The target is a HotDog ACOT-type domain-containing protein from Clostridiales bacterium 38-18.

Target sequence, possibly a single domain of the protein: MLKTSRLIKSEDLNHHGTLFAGRMAEWFVEASFGAAAVAVKNPDQIVCLKVHGLEFRRPAKKGDLIELTAQIANHGRTSITVHCDAKSAISHEPYVSGFITFVNVDEMGNKQPHNLEISYETEELKRLNLEAKALK

Starting nanobody, numbered sequentially along its chain: QVQLVESGGGLVQPGRSLRLSCAASGYLSFSLPIAWYRQAPGKQRELVASIQFGDRTRYADSVKGRFTISRDNGKNTVYLQMNSLKPEDTAVYYCNVRFQDYWGQGTQVTVSS

Predicted structure:
């Protein structure tokens, strides 16, 4: 699990006075990458394979404090699927959620087993694991 | 899938430079990992350089310090700047999203001594 906080500033806003969707997507991918990279203990082994979509639930506005929570929800032999959500740090209302799949690679850039041992034992992780397994 | 088209190859003398371009037919998501590969006659295709989100780059040892991969999101294009070219760099160069199984025509680079 990796947590990241962001304060929404004027420079982050679109013409409607809400956070640029692209800015949120960048933060989302960065937080998710961090969870995978920390797990394998080497950011150079992690390559983004697929963003499975971002579910935007509500706009963020200037002065909002958001917390992105990224955690591993599923894995294959070479793949790591991360769930990330972005919520208000104060009210806990959801802004965005989604899944990203990364692949572990060797020095030649080829896919390689990560050999992680991950269990999905909490009720939240069991739910996220089931959702992640249903992704294409 | 996004189609990628390579250009910028040519015949150059050793020690000179070329810049290859990889233009996308549609929007190129910042999250897509893009790479340049090369294949010399009779050899297997090899990864030369790659770039992913956050400008995270990777280079084959044979090109480190000489080649630079970059992305211009405004132009929907990825570049490979090739400096200090050597005869060993002679190959067809391909641009692709990593881990895809289809390939374009490529662009020929010939470094003649």
């Amino acid at each position: 699990m990796l947590k990241t906080s962001r304060l929404i500033k004027s420079e982050d806003l679109n013409h409607h006075g809400t956070l640029f969707a692209g800015r949120m997507a960048e933060w989302f991918v960065e937080a998710s990458f961090g969870a995978a990279a920390v797990a394998v203990k080497n950011p150079d082994q992690i390559v983004c394979l697929k963003v499975h979509g971002l579910e935007f639930r509500r706009p963020a506005k200037k002065g909002d404090l958001i917390e992105l929570t990224a955690q591993i929800a599923n894995h294959g032999r070479t793949s790591i699927t991360v769930h990330c959500d972005a919520k208000s740090a104060i009210s806990h209302e959801p802004y965005v959620s989604g899944f990203i799949t990364f692949v572990n690679v060797d020095e030649m850039g080829n896919k390689q087993p990560h050999n992680l041992e991950i269990s999905y034992e909490t009720e939240e992780l069991k739910r996220l694991n089931l959702e992640a397994k249903a992704l294409k | 899938q996004v189609q990628l088209v390579e250009s910028g190859g040519g015949l150059v003398q050793p020690g000179r430079s070329l810049r290859l371009s990889c233009a996308a037919s549609g929007y190129l998501s910042f999250s897509l990992p893009i790479a340049w590969y090369r294949q010399a006659p009779g050899k297997q295709r090899e990864l030369v350089a790659s770039i992913q989100f956050g400008d995270r780059t990777r280079y084959a040892d044979s090109v480190k310090g000489r080649f630079t991969i970059s992305r211009d999101n405004g132009k929907n294009t990825v570049y490979l700047q090739m400096n200090s070219l050597k005869p060993e760099d002679t190959a067809v160069y391909y641009c692709n999203v990593r881990f895809q199984d289809y390939w374009g025509q490529g662009t020929q680079v010939t470094v003649s001594s």

Every structure and binding outcome here was computed, not measured in an experiment.

## Candidate 1: P33Y and F53Y

Predicted affinity increased with P33Y in CDR1 and F53Y in CDR2. The binder's Tyr33 kept proline's contact with target Val47 and traded packing against Cys48 for a backbone hydrogen bond to it, plausibly because tyrosine has the amide hydrogen that proline lacks. Tyr53 stayed against the target's helical Val29 and Phe33 but left Glu30 and Cys48.

Elsewhere, binder Leu28 gained target Val51 and Leu54, and binder Ser31 reached Val29. Binder Phe30 lost Ala25, and Gln52 lost hydrogen bonds to the backbone of target Ile46 and Cys48. Neither swap could be credited alone, and both entered the baseline.

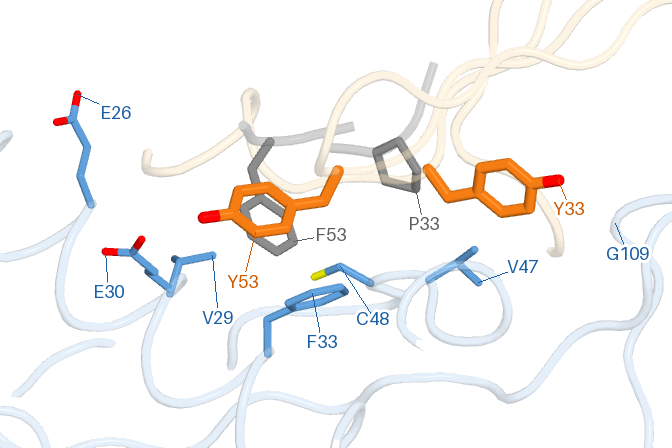
F53Y and P33Y near target Val29, Phe33, Val47 and Cys48, with old side chains in gray, new ones in orange and target residues in blue. The close-ups each come from a single predicted structure, whose polar contacts are dashed; the text follows the consensus of the predictions, so the two can differ.

## Candidate 2: R56Y and F99L

Pairing R56Y in CDR2 with F99L in CDR3 was predicted to diminish binding sharply. The binder's Arg56 had formed a salt bridge with target Asp44, while Phe99 had rested against target Leu49, Val105 and Lys111. The complex could not be modelled reliably, but lost charge pairing and a smaller hydrophobic side chain were both plausible causes. Neither swap was kept.

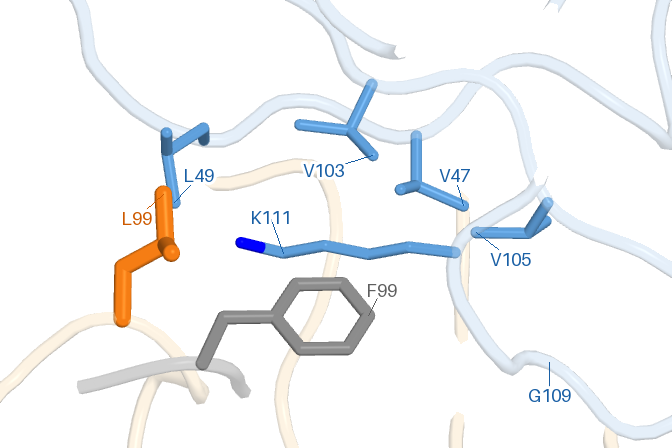
F99L, overlaid on the baseline pose, near target Leu49, Val105 and Lys111.

## Candidate 3: Y33D and Y53F

Y33D and Y53F together were predicted to be strongly deleterious, leaving the baseline unchanged. No dependable pose emerged. Phenylalanine at binder position 53 had already contacted target Val29 and Phe33 in the starting design, so suspicion fell more on Asp33, which would bring a charge up against the target's nonpolar Val47.

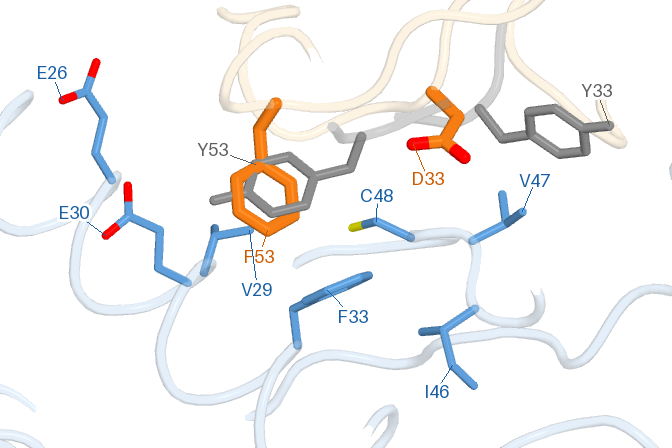
Y53F and Y33D near target Val29, Phe33, Val47 and Cys48.

## Candidate 4: Y27G and L32W

The modelled interaction got much weaker with the CDR1 swaps Y27G and L32W, and both were dropped. The binder's Tyr27 had covered target Ala25 and Leu54, whereas Leu32 had only grazed the strand from Cys48 to Lys50. Glycine would remove that cover and tryptophan might crowd the strand, though the pose was too uncertain to confirm either.

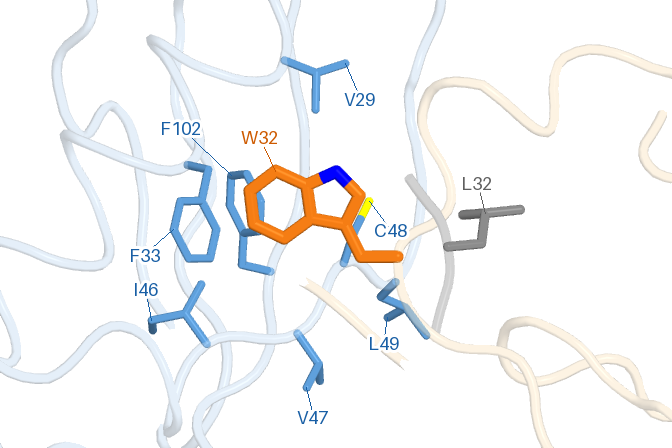
L32W, overlaid on the baseline pose, near target Val47, Cys48 and Leu49.

## Candidate 5: Q52V and R98N

Q52V in CDR2 with R98N in CDR3 was expected to hurt considerably and was set aside. Binder Gln52 had touched target Val47 and hydrogen-bonded to the Asp44 backbone. Arg98 had bonded to target Asn110 and the Gly109 backbone. No trustworthy pose was found, but valine's side chain cannot hydrogen-bond, and asparagine may have been too short to stand in for arginine.

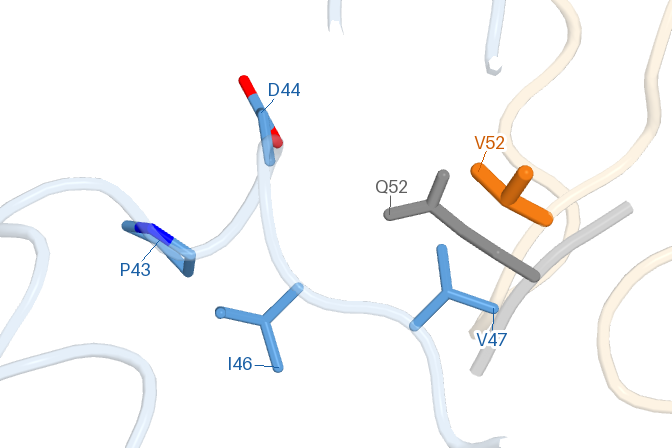
Q52V near target Pro43, Asp44, Ile46 and Val47.

## Candidate 6: F30R and Y33D

With F30R and Y33D in CDR1, predicted affinity decreased steeply, and the baseline stood. Binder Phe30 had lain against target Glu26 and Val29, and Tyr33 against Val47. Arginine might in principle pair with Glu26, but no reliable pose formed. Replacing two packed rings with charges probably suited this surface poorly. Because Y33D had also featured in candidate 3's decline, the effect of F30R remained unclear.

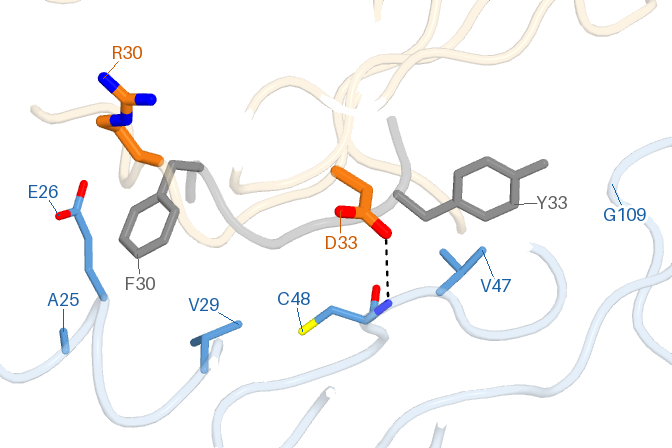
Y33D and F30R near target Glu26, Val29, Val47 and Cys48.

## Candidate 7: R58S and R98Q

R58S in CDR2 and R98Q in CDR3 made the modelled interaction far weaker and were not retained. The binder's Arg58 had hydrogen-bonded to the backbone of target Asp44 and Glu107 while lying against Met108 and Gly109. Arg98 had engaged the same loop at Gly109 and Asn110. The new pose was uncertain, but shorter, neutral side chains may have been unable to reach these partners.

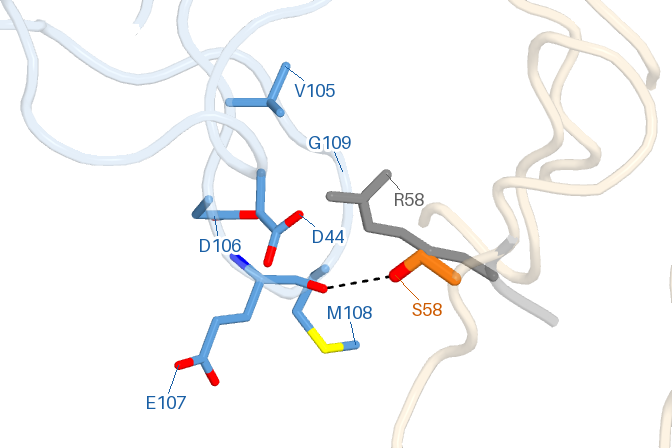
R58S near target Asp44, Glu107, Met108 and Gly109.

## Candidate 8: L28V and S31A

The CDR1 swaps L28V and S31A were predicted to boost binding. Binder Val28 kept target Val51 but gave up leucine's contacts with Ala25 and Leu54, and Ala31 sat against Val29 as serine had. Meanwhile, binder Phe30 regained Ala25, and Arg56 added a salt bridge to target Glu107. Shedding a hydroxyl beside a nonpolar valine may have helped, as may a slight resettling of the binder. This pair joined the baseline.

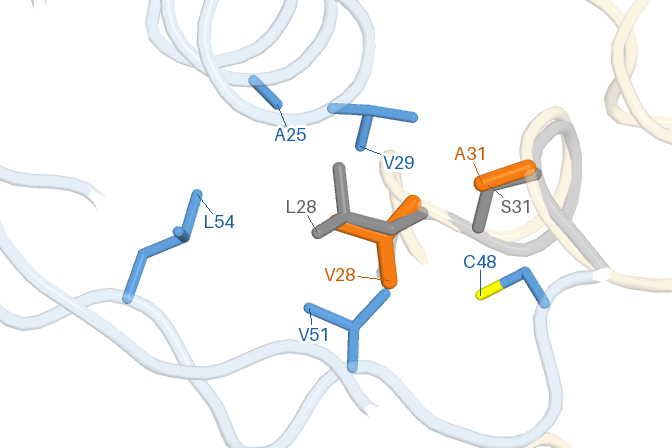
L28V and S31A near target Ala25, Val29, Val51 and Leu54.

## Candidate 9: Y27I and R58V

Predicted affinity decreased with Y27I and R58V, so neither was carried forward. Binder Tyr27 had spanned target Ala21, Ala25 and Phe56, but isoleucine reached only Ala25. Binder Val58 held on to target Met108 while losing Gly109 and the hydrogen bond to the Glu107 backbone. The Arg56 salt bridge to Glu107 also disappeared. Reduced reach at either position could have explained the decline.

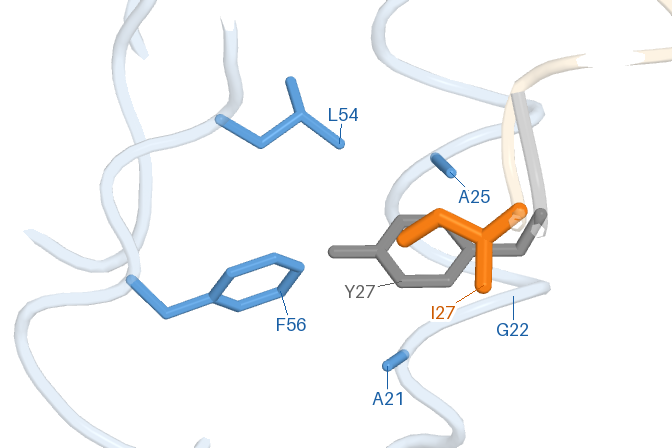
Y27I near target Ala21, Ala25 and Phe56.

## Candidate 10: R56H and Q100L

R56H in CDR2 with Q100L in CDR3 was expected to hurt badly, and the baseline was retained. Binder Arg56 had bridged target Asp44 and Glu107, whereas Gln100 had only brushed Leu49. No pose was credible enough to read contacts from. Histidine, shorter and mostly uncharged at neutral pH, seemed a poor partner for the two acids.

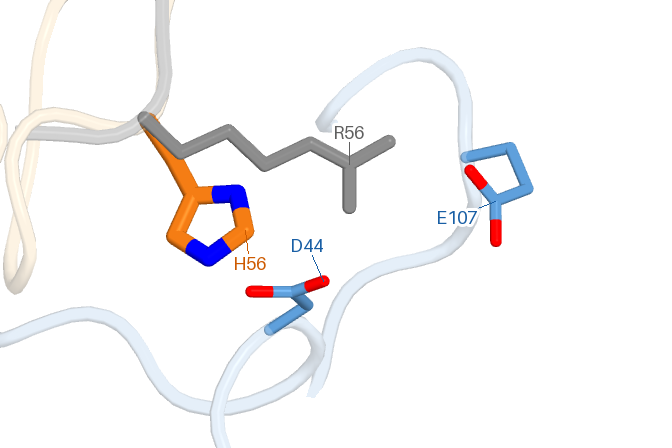
R56H, overlaid on the baseline pose, near target Asp44 and Glu107.

## Candidate 11: Y27M and L32M

Y27M and L32M in CDR1 were predicted to be beneficial. Binder Met27 lay along the target helix at Ala21, Gly22 and Ala25, gaining Gly22 and giving up tyrosine's contact with Phe56. Met32 settled against target Cys48, which leucine had scarcely reached. Flexible, unbranched side chains may have fitted these surfaces more closely.

Binder Arg58 also recovered a hydrogen bond to the target's Asp44 backbone. Tyr33 lost its backbone bond to Cys48, which suggested that this bond was dispensable. Both methionines became part of the baseline.

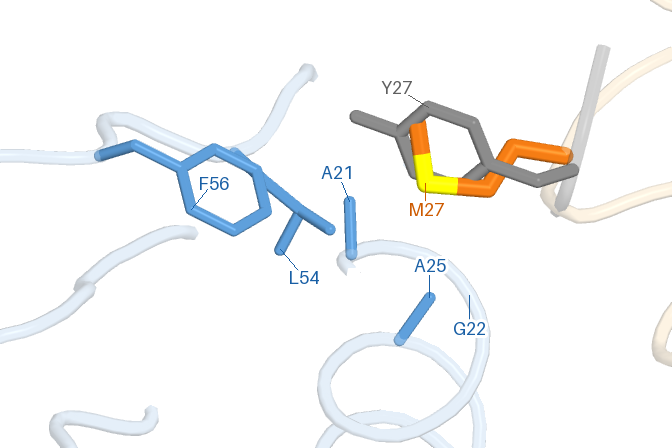
Y27M near target Ala21, Gly22, Ala25 and Phe56.

## Candidate 12: M27V and Y53N

Combining M27V and Y53N caused a large decrease in predicted affinity, and both were discarded. Binder Val27 made no lasting contact where methionine had covered target Ala21, Gly22 and Ala25. Asn53 still touched target Phe33 but lost Val29, and binder Arg56 lost its salt bridge to Glu107. Both smaller side chains apparently left nonpolar helical surface uncovered.

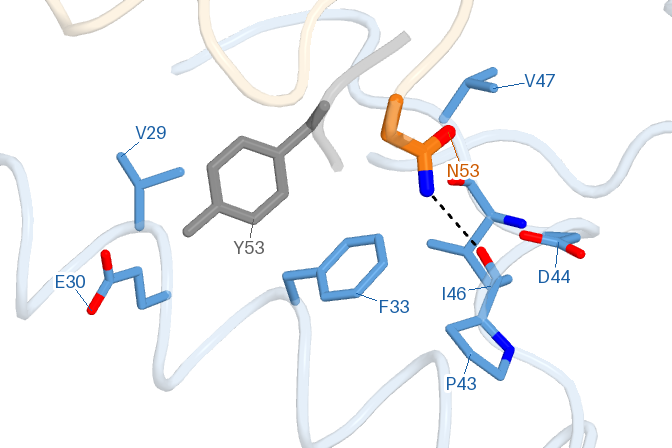
Y53N near target Val29, Glu30 and Phe33.

## Candidate 13: M27Y and I34M

The modelled interaction became much weaker with M27Y and I34M in CDR1, so the baseline stayed. No reliable pose emerged, and the earlier contacts did not explain so large a drop: tyrosine had served at binder position 27 in previous baselines, and Ile34 had no consistent target contact. Met34 may have disturbed the nanobody's own packing, or Tyr27 may have fitted poorly once Met32 was present.

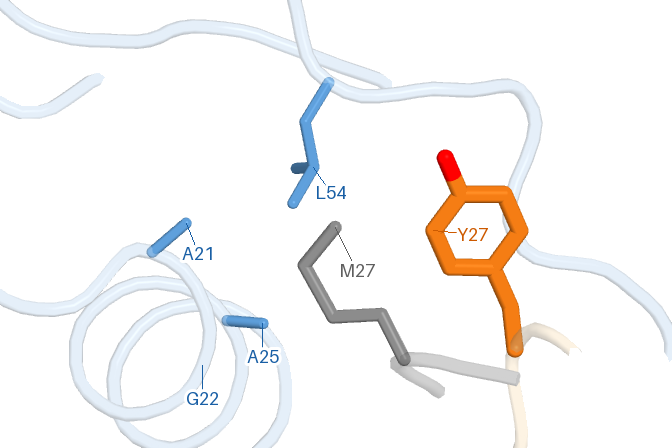
M27Y, overlaid on the baseline pose, near target Ala21, Gly22 and Ala25.

## Candidate 14: R56H and Q100L

R56H and Q100L, now on the baseline from candidate 11, were again predicted to be strongly deleterious and were not kept. Here binder Gln100 had hydrogen-bonded to the backbone of target Leu49, so the swaps put a polar contact at risk alongside Arg56's salt bridges to Asp44 and Glu107. The pose was again unresolved.

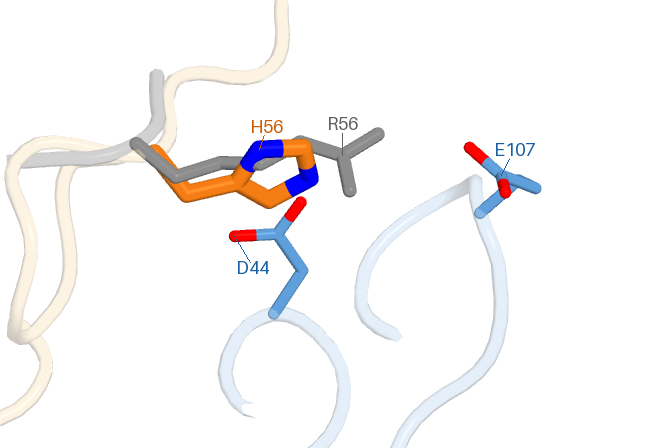
R56H, overlaid on the baseline pose, beside target Asp44 and Glu107.

## Candidate 15: S29I and R56H

S29I in CDR1 with R56H was predicted to diminish binding greatly, and neither was adopted. Binder position 29 made no stable target contact with either side chain. His56 offered a hydrogen bond to target Asp44 in place of the salt bridges to Asp44 and Glu107. Binder Met27 also lost target Ala25, and Val28 lost Val51. Every candidate that replaced Arg56 fared far worse, which pointed to its charge and reach, although it was never swapped alone.

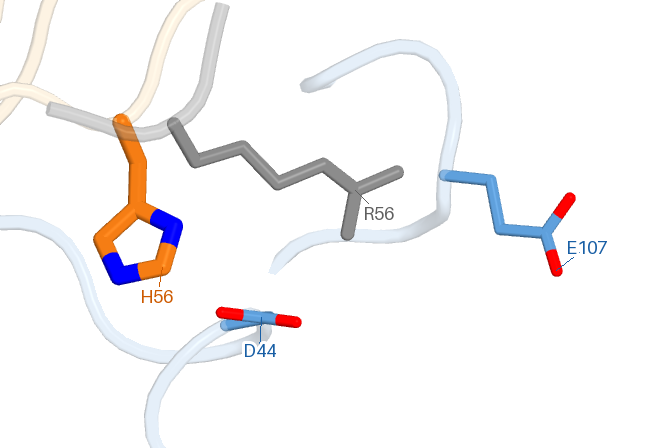
R56H near target Asp44 and Glu107.

## The resulting design

Candidate 11 was the best overall, with a confidently modelled interface and predicted affinity far above the start. It carried Y27M, L28V, S31A, L32M, P33Y and F53Y.

Final sequence: QVQLVESGGGLVQPGRSLRLSCAASGMVSFAMYIAWYRQAPGKQRELVASIQYGDRTRYADSVKGRFTISRDNGKNTVYLQMNSLKPEDTAVYYCNVRFQDYWGQGTQVTVSS

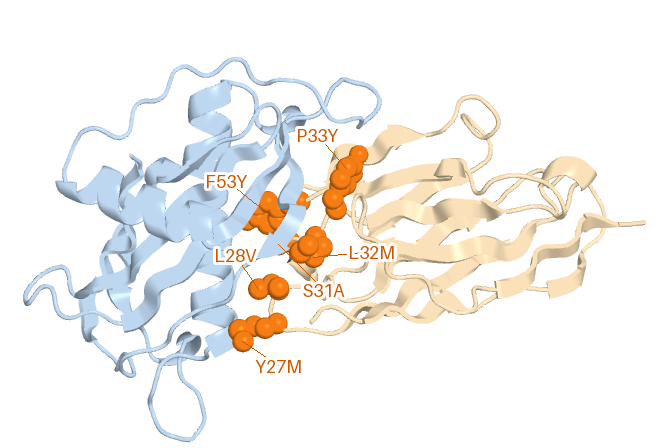
The final complex, with the target in pale blue, the binder in pale orange and side chains that differ from the start as orange spheres.

## What the predictions favor

On the target's helix from Ala21 to Phe33, the predictions favor nonpolar cover: binder Met27 over Ala21, Gly22 and Ala25, aromatic rings at binder positions 30 and 53, and a small Ala31 beside target Val29. Along the target strand, they favor binder Tyr33, Met32 and Val28 against Val47, Cys48 and Val51, respectively.

Around target Asp44 and the loop from Val105 to Lys111, they mainly favor long polar side chains. In the final model, binder Arg56 paired with Asp44 and Glu107, while Arg58, Arg98 and Gln52 hydrogen-bonded to the target backbone. Binder Phe99 added packing on Val105 and Lys111, and Gln100 bonded to the nearby Leu49 backbone.

The predictions argue against shortening or neutralizing those arginines, putting aspartate at binder position 33, shrinking positions 27 and 53, or assuming that noncontacting positions such as 29 and 34 are free to change. All swaps came in pairs, so each single-residue preference remains an inference.